# Changing a minibinder against a Metallibacterium efflux protein

Target sequence: MKWFVLFLPMLLLAPRLAQAAPAAPSVLVQTVPATLRDLDERLTVYGKVEPDPERLRAVTTLSSGEVRKLYVGLGQRVTPGQPLLELATAPQARMAWTQAQGRVASARIQLQQTQNLFGEQLATRADLASARQALGSAEAALAALHAQGAQHATQVLRASAAAVVTQLDVAPGALVQPGQPLLLLGAQGHVWVRFGVEPEDAARVAPGMPVTLTPVFGGAPLDARVAQVHAVINPTTHLLDAVVRLDGARAAAQIPGAWMRGVIRLRATRALAVPRSAVLDDARGHYVFVIERGHARRVAVNAGLEQGGWIAVQGALVPGAQVVSAGNYELHDGMAVRIAAAPAR

Starting binder, 90 residues: MRFRRSESDEARWYRIMIKMFKMFEDLERYLDRHGIDDEDEITSMVKEKISDMFKNNPEFREVFKDADEEEVKEFWVDLFFRRRRRRRRR

A model of the two together, with the target as the first chain:
Amino acid sequence: MKWFVLFLPMLLLAPRLAQAAPAAPSVLVQTVPATLRDLDERLTVYGKVEPDPERLRAVTTLSSGEVRKLYVGLGQRVTPGQPLLELATAPQARMAWTQAQGRVASARIQLQQTQNLFGEQLATRADLASARQALGSAEAALAALHAQGAQHATQVLRASAAAVVTQLDVAPGALVQPGQPLLLLGAQGHVWVRFGVEPEDAARVAPGMPVTLTPVFGGAPLDARVAQVHAVINPTTHLLDAVVRLDGARAAAQIPGAWMRGVIRLRATRALAVPRSAVLDDARGHYVFVIERGHARRVAVNAGLEQGGWIAVQGALVPGAQVVSAGNYELHDGMAVRIAAAPAR
Amino acid sequence: MRFRRSESDEARWYRIMIKMFKMFEDLERYLDRHGIDDEDEITSMVKEKISDMFKNNPEFREVFKDADEEEVKEFWVDLFFRRRRRRRRR
């Protein structure tokens, strides 16, 4: 009885003393030093794979005619010698050929007659020169019609090289004129990627800049350079065209019509950076907490370039300042902190 | 396919595709920042963005004028997740 009563007061005092009010409140945090880093300024753009327009070739006719048959369609690959279309030569072109043949025959007869008369001293050298000129003119006219294919009732137009049909301007039954484009062929193994750049970014993009290309819907990334930047905003898209060219096997892997993401590497910028997790946002803008003498100080920042989990910041920060990367959601300006054993990244 | 009728239709589609890819990039950044991985929540967010495009973009309405709005939303949701799966594997 006495032993139990004596021991009970000491046990009650001990627990109550152990529950004494804790020290001033503090927040457990992890910190990372703000660090000067070389961050690549990058511009993300999107564009479309197209046949290289500098490698387009129009298929035309040299004579009037009618499209009799079309052997190819839009988007079709063709090989050298492959038939593209068949033309029926216009009746007027056929008649011109027949007339030119007759004029050559007539001029030959006239020259022979004049040669005979000259040998009999009944024609002059001027008469011979005139007959020779008439034959030469008739032969030139016939040769021109021959080059147009007017001697044939029909013609088959064929591909001269491996290509893709990029535009088809005629259908069977269409009447066509000399020099009229009938279709366009894009050279095999030559494409470009036409990126649309917003006008506010236009001044930042220049030829020669490195670009990482990534097919939007699958495929290996590839490295290239900006080949050209157009000097005029595209009037139909209201974007600046920035072009990357692809040739050979790299072009063959790309299908015209596919979409590409491009990351253009602009100038490298040396900037003070903090981990992404250190940057908070509220109605007043972006901020970080910096640890000074065991207390968190709220520092307003402008957030900039982000690369590799680091974000560039501008504000009242110096290199080496300890910024809070974890536990910062629990902080207000001026709060006491305790630093955890390992910094978060 | 059925909205490609002329060169002006092609330019309109080009602008819409670029705008949508930029919106997808911004949404991906937001999801990564906030740790959002729930596909139903992401689908709802994409559909809301498409509703805003129908409301605020006359060119978007012209391109899809003959299409059912819910089918258009599902089209863009599919494109978003196709792009997102490829990007996250890298």
């Amino acid at each position: 009885m006495k032993w139990f009563v004596l021991f009970l007061p000491m046990l009650l005092l001990a627990p109550r003393l152990a529950q004494a009010a804790p020290a001033a409140p503090s927040v457990l945090v992890q910190t990372v030093p703000a660090t000067l880093r070389d961050l690549d300024e990058r511009l993300t753009v999107y564009g479309k794979v197209e046949p290289d327009p500098e490698r387009l070739r129009a298929v035309t006719t040299l004579s009037s005619g009618e499209v009799r048959k079309l052997y190819v369609g839009l988007g079709q690959r063709v090989t050298p010698g492959q038939p593209l279309l068949e033309l029926a030569t216009a009746p007027q072109a056929r008649m011109a050929w027949t007339q030119a043949q007759g004029r050559v025959a007539s001029a030959r007869i006239q020259l022979q007659q004049t040669q005979n008369l000259f040998g009999e001293q009944l024609a002059t050298r001027a008469d011979l020169a005139s007959a020779r000129q008439a034959l030469g003119s008739a032969e030139a006219a016939l040769a021109a019609l021959h080059a147009q294919g007017a001697q044939h009732a029909t013609q088959v137009l064929r591909a001269s090289a491996a290509a893709v049909v990029t535009q088809l301007d005629v259908a069977p039954g269409a009447l066509v004129q000399p020099g009229q484009p009938l279709l366009l062929l894009g050279a095999q193994g030559h494409v470009w990627v036409r990126f649309g750049v917003e006008p506010e970014d236009a001044a930042r993009v220049a030829p020669g800049m490195p670009v990482t290309l990534t097919p939007v819907f699958g495929g290996a990334p590839l490295d290239a350079r900006v080949a050209q930047v157009h000097a005029v905003i595209n009037p139909t898209t209201h974007l600046l065209d920035a072009v990357v060219r692809l040739d050979g096997a790299r072009a063959a892997a790309q299908i015209p019509g596919a979409w590409m993401r491009g990351v253009i590497r602009l100038r490298a910028t040396r900037a003070l950076a903090v981990p992404r997790s250190a940057v908070l946002d509220d109605a007043r803008g972006h901020y970080v907490f910096v640890i000074e003498r065991g207390h968190a100080r709220r520092v307003a920042v402008n957030a900039g370039l982000e690369q590799g989990g680091w974000i560039a910041v501008q504000g009242a920060l110096v290199p080496g300042a300890q910024v809070v990367s974890a536990g910062n959601y629990e902080l207000h300006d001026g709060m006491a902190v305790r630093i955890a054993a390992a910094p978060a990244r | 396919m059925r909205f490609r009728r002329s060169e002006s239709d092609e330019a309109r589609w080009y602008r819409i595709m670029i705008k949508m890819f930029k919106m997808f990039e911004d949404l991906e950044r937001y999801l990564d920042r906030h740790g959002i991985d729930d596909e139903d929540e992401i689908t709802s967010m994409v559909k809301e963005k498409i509703s805003d495009m129908f409301k605020n973009n006359p060119e978007f309405r012209e391109v899809f004028k003959d299409a059912d709005e819910e089918e258009v939303k599902e089209f863009w949701v599919d494109l978003f997740f196709r792009r997102r799966r490829r990007r996250r594997r890298r």

The target is an RND efflux pump membrane fusion protein from Metallibacterium, containing a barrel-sandwich domain. Every structure and outcome here is computed, and none is measured.

The site spans strands and loops. Binder helix 1 lays Tyr14 among target Lys48, Arg194, Gly196, Thr237, Leu239 and Trp259, while its Met17, Ile18 and Phe21 cover a patch formed by target Tyr46, Val216, Phe217 and Trp259. Binder helix 4 runs beside the loop bearing target Phe217. The starting design is our first lead.

## R15K and F21Y

The verdict on R15K with F21Y is greatly reduced predicted binding. In the current lead, Arg15 hydrogen-bonds to the backbone of target Thr236, and Phe21 nestles among target Tyr46, Val216, Phe217 and Trp259. The mutant cannot be placed reliably. Lysine may miss the hydrogen bond, or the new hydroxyl may suit the hydrophobic patch poorly.

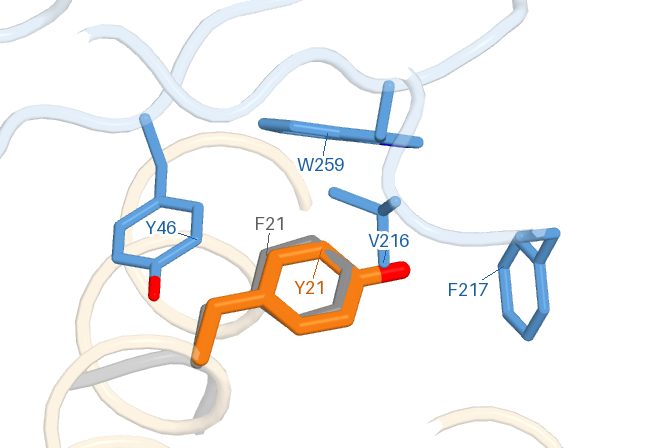
F21Y, with the old side chain gray, the new one orange, and target Tyr46, Val216, Phe217 and Trp259 blue. Throughout, dashed lines are the polar contacts of just the one model drawn; some don't hold up in repeat predictions, and the text doesn't count them.

## F21I and R82T

Against the current lead, the F21I/R82T mutant is predicted to bind far worse. No dependable binding mode emerges. Binder Arg82 only grazes target Phe217, so the likelier cause is the replacement of the flat ring of binder Phe21 with a smaller, branched side chain.

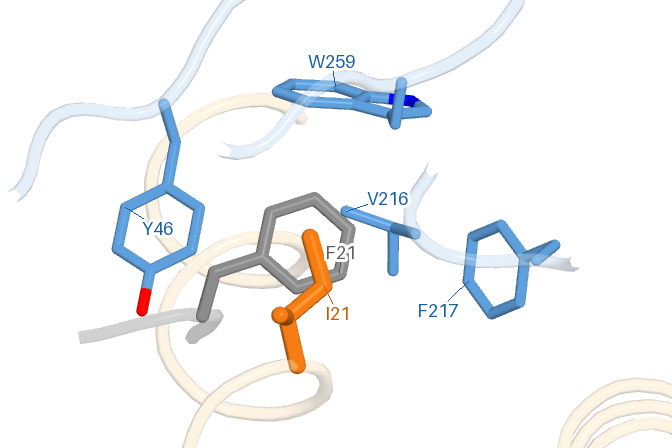
F21I beside target Tyr46, Val216, Phe217 and Trp259.

## F21S and K22Y

The F21S/K22Y mutant is expected to bind much less tightly than the current lead. Its position on the target is uncertain. Serine removes most of the hydrophobic surface of binder Phe21, and tyrosine cannot reproduce the salt bridge from binder Lys22 to target Glu198. Either loss could matter.

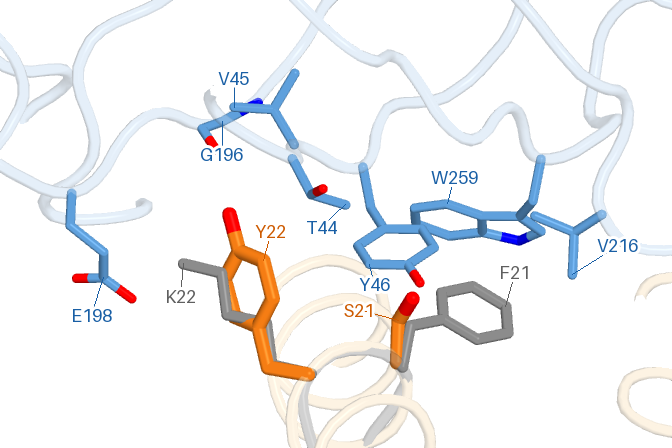
F21S and K22Y, laid onto the earlier design's pose, near target Tyr46, Glu198, Val216 and Trp259.

## F54L and R86I

For F54L with R86I, the computed verdict is improved binding. Binder position 54, in helix 2, has no steady target contact before or after. In helix 4, Ile86 rests against target Phe217 and Gly218, as arginine did. A nonpolar side chain may suit that uncharged loop, but the contacts do not explain the gain. Both changes are carried forward in the new lead.

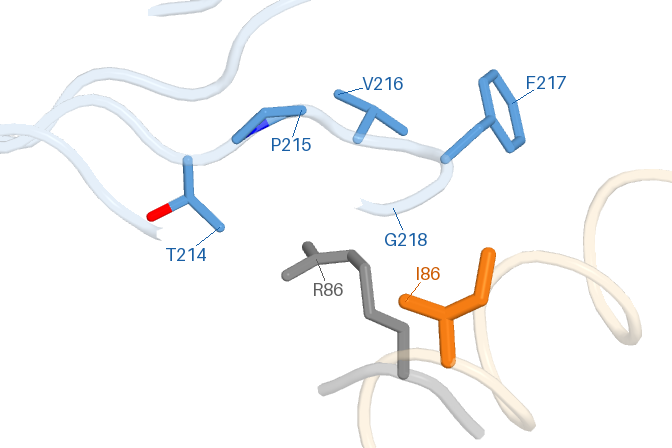
R86I beside target residues Thr214 through Gly218.

## L79M and R82Y

Compared with the current lead, the L79M/R82Y mutant has worse predicted binding. Binder Leu79 and Arg82 both lean on target Phe217 in this lead, and so do their replacements. The contacts leave the decline unexplained.

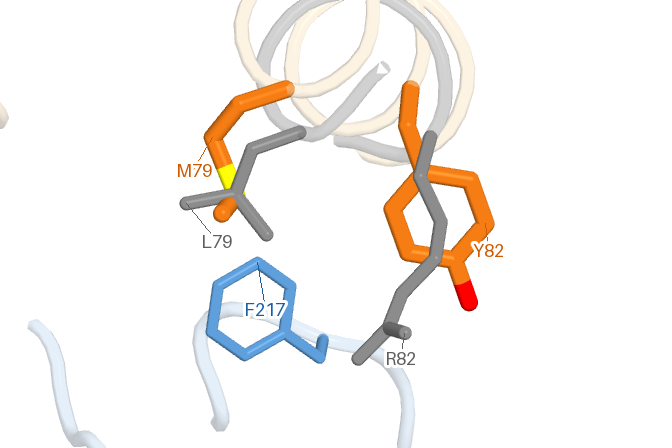
L79M and R82Y around target Phe217.

## R82F and R83D

The R82F/R83D mutant is modelled as binding far less tightly than the current lead. Binder position 82 still touches target Phe217. Binder Asp83 forms a salt bridge with target Arg261, but gives up arginine's hydrogen bond to target Tyr46 and its packing against Tyr46 and Val216.

Elsewhere, binder Phe21 leaves target Phe217, and binder Lys22 and Glu25 lose their salt bridges. Gains such as a hydrogen bond from binder Arg87 to target Tyr46 apparently do not compensate. Turning a like-charge pair into a salt bridge is no guarantee of a better interface.

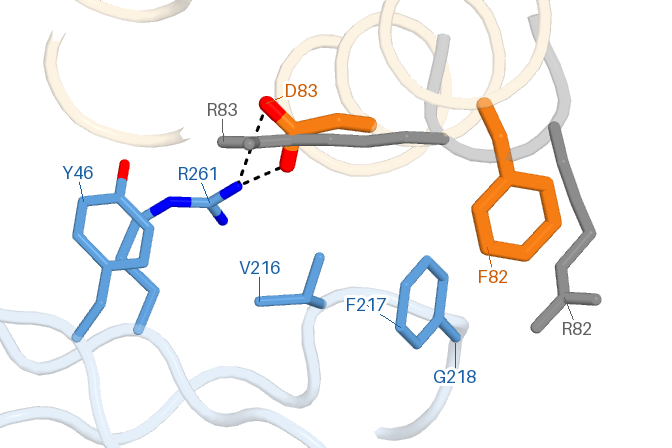
R83D and R82F with target Tyr46, Val216, Phe217 and Arg261.

## Y14Q and M17W

The prediction for Y14Q with M17W is sharply reduced binding. Binder Tyr14 normally packs broadly and hydrogen-bonds to the backbone of target Arg194 and Gly196, while binder Met17 touches target Trp259. The mutant finds no convincing placement. Glutamine may underfill the ring's space, or tryptophan may crowd its neighbours.

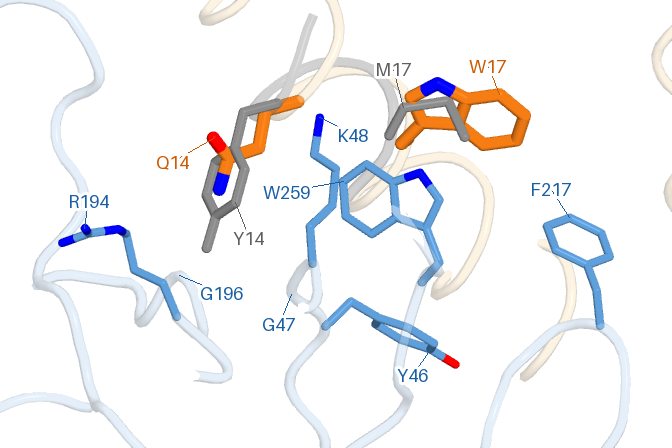
Y14Q and M17W near target Lys48, Arg194, Gly196 and Trp259.

## M17S and I18Y

Set against the current lead, the M17S/I18Y mutant is judged worse in predicted binding. Binder Ser17 still touches target Trp259. Binder Tyr18 keeps isoleucine's contact with target Tyr46, reaches Gly196, Leu239 and Trp259, and hydrogen-bonds to the Gly196 backbone.

However, binder Ala11 leaves target Thr236 and Thr237, and binder Tyr14 loses its hydrogen bond to target Arg194. The larger ring may win its contacts by shifting the helix, though shrinking position 17 could also contribute.

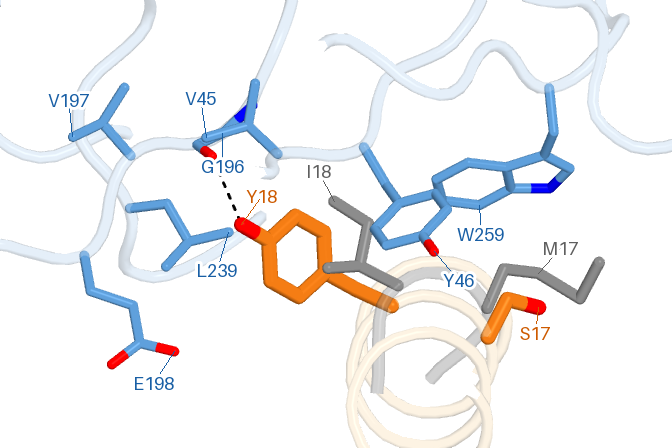
I18Y and M17S with target Tyr46, Gly196, Leu239 and Trp259.

## I18L and F21K

The I18L/F21K mutant is predicted to hold the target much more weakly than the current lead. It has no trustworthy bound structure. Leucine reshapes the side chain facing target Tyr46, but the stronger suspect is binder Lys21, which would bring a charge into the hydrophobic patch.

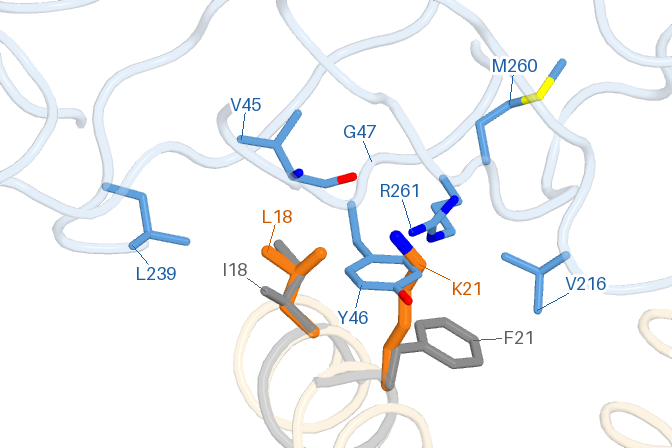
F21K and I18L, laid onto the earlier design's pose, near target Tyr46, Val216, Leu239 and Arg261.

## E25D and I86A

The verdict on E25D with I86A is improved predicted binding. Binder Asp25 keeps glutamate's hydrogen bond to target Tyr46 and now packs against that residue, while the salt bridge to target Arg261 disappears. Binder Ala86 retains target Phe217 but no longer reaches Gly218.

Binder Arg83 also stops packing against target Tyr46 and is no longer close to Arg261. A snugger fit at position 25 or eased charge repulsion may help, but neither change is tested alone. Both are carried forward in the new lead.

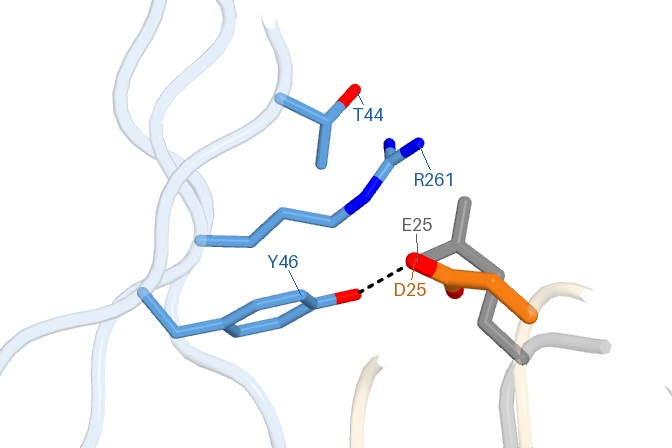
E25D beside target Thr44, Tyr46 and Arg261.

## M17L and I18N

Relative to the current lead, the M17L/I18N mutant has far worse computed binding. How it would sit is unclear. Binder Met17 and Ile18 cover target Trp259 and Tyr46, respectively. Polar asparagine is plausibly a poor partner for that aromatic surface, although leucine's branching may also cost something.

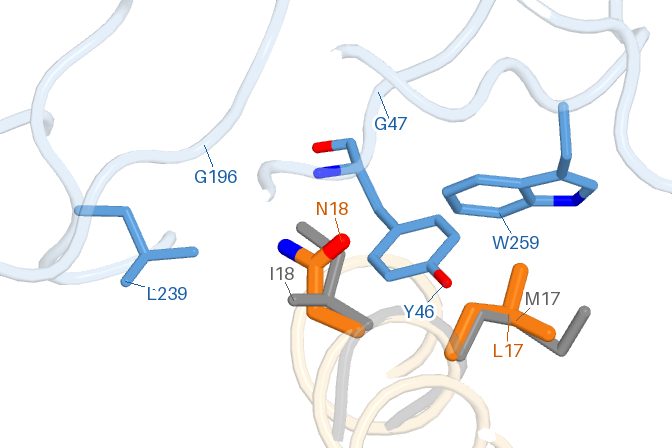
I18N and M17L, laid onto the earlier design's pose, near target Tyr46, Gly196, Leu239 and Trp259.

## L79T and A86E

The L79T/A86E mutant is expected to bind about as tightly as the current lead. Both binder positions keep touching target Phe217, and Glu86 also reaches target Gly218. This part of helix 4 seems to tolerate polar side chains. The lead stays as it is.

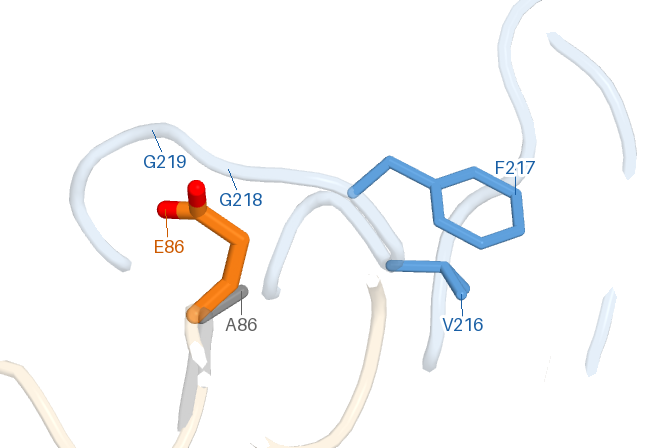
A86E beside target Val216, Phe217, Gly218 and Gly219.

## Y14F and R90Q

For Y14F with R90Q, the modelled verdict is essentially unchanged binding. Binder Phe14 preserves most of tyrosine's packing but loses the hydrogen bonds to target Arg194 and Gly196. At the binder's tail, Arg90 touches target Thr214 and hydrogen-bonds to the backbone of Pro215 and Gly219, whereas Gln90 only brushes that loop. These hydrogen bonds therefore appear dispensable. Neither change is kept.

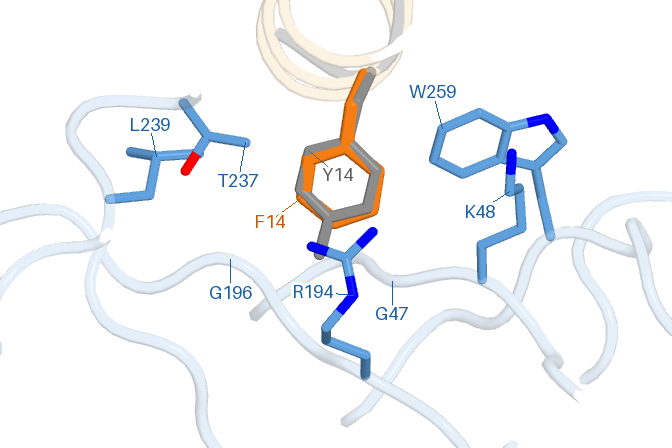
Y14F among target Lys48, Arg194, Gly196, Leu239 and Trp259.

## Y14I and A86H

Weighed against the current lead, the Y14I/A86H mutant is predicted to bind far worse. Binder Ile14 retains only target Thr237 and Trp259, and binder His86 touches target Gly218 instead of Phe217. Binder Ala11 loses target Thr237, and gains such as a salt bridge from binder Asp25 to target Arg261 bring no rescue. Since phenylalanine is tolerated at position 14, the missing ring is the likely cause, though histidine may contribute.

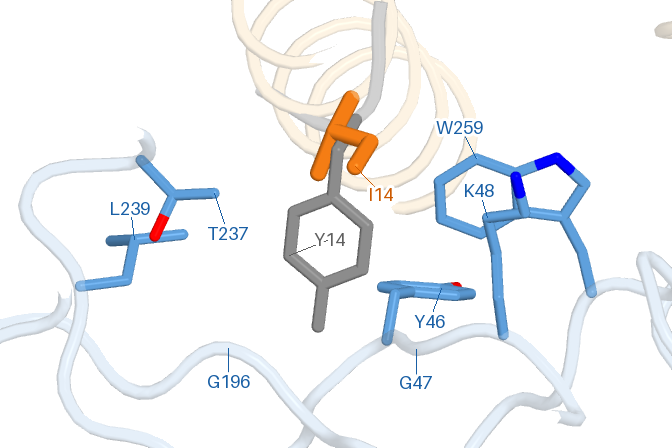
Y14I with target Lys48, Gly196, Thr237, Leu239 and Trp259.

## The resulting design

The best design carries E25D, F54L and R86A, the last reached by way of isoleucine. Its predicted binding is far better than that of the start, and its interface is modelled with confidence.

Final sequence: MRFRRSESDEARWYRIMIKMFKMFDDLERYLDRHGIDDEDEITSMVKEKISDMLKNNPEFREVFKDADEEEVKEFWVDLFFRRRRARRRR

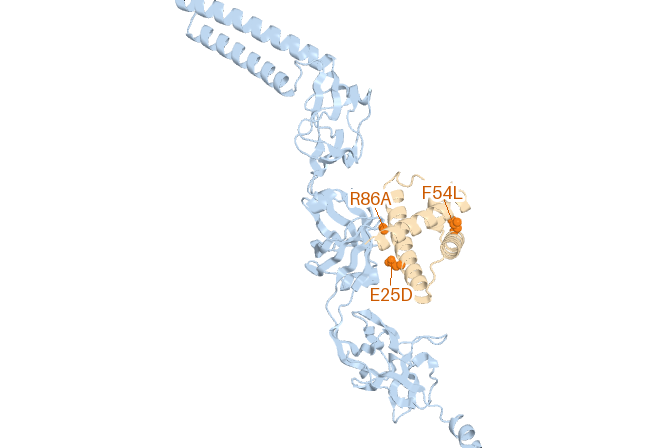
The final complex, with the target pale blue, the binder pale orange and side chains that differ from the start as orange spheres.

## What this target wants from a binder

Because the changes come in pairs, preferences at single positions are inferences. The predictions favor an interface carried by binder helix 1, with tyrosine or phenylalanine at 14 and phenylalanine at 21. Between them, they favor Met17 and Ile18 against target Trp259 and Tyr46. The best design also hydrogen-bonds to target Tyr46 through binder Asp25 and Arg83, and pairs binder Lys22 with target Glu198.

There is more latitude near target Phe217. Binder Leu79, Arg82 and Ala86 serve well, and threonine at 79 with glutamate at 86 does about equally.

The predictions argue against removing the ring at binder position 14, replacing Phe21, putting a polar or bulky residue at 18, or combining an aromatic at 82 with methionine at 79 or aspartate at 83. Overall, they favor preserving the hydrophobic fit of helix 1 over adding hydrogen bonds or salt bridges at its expense.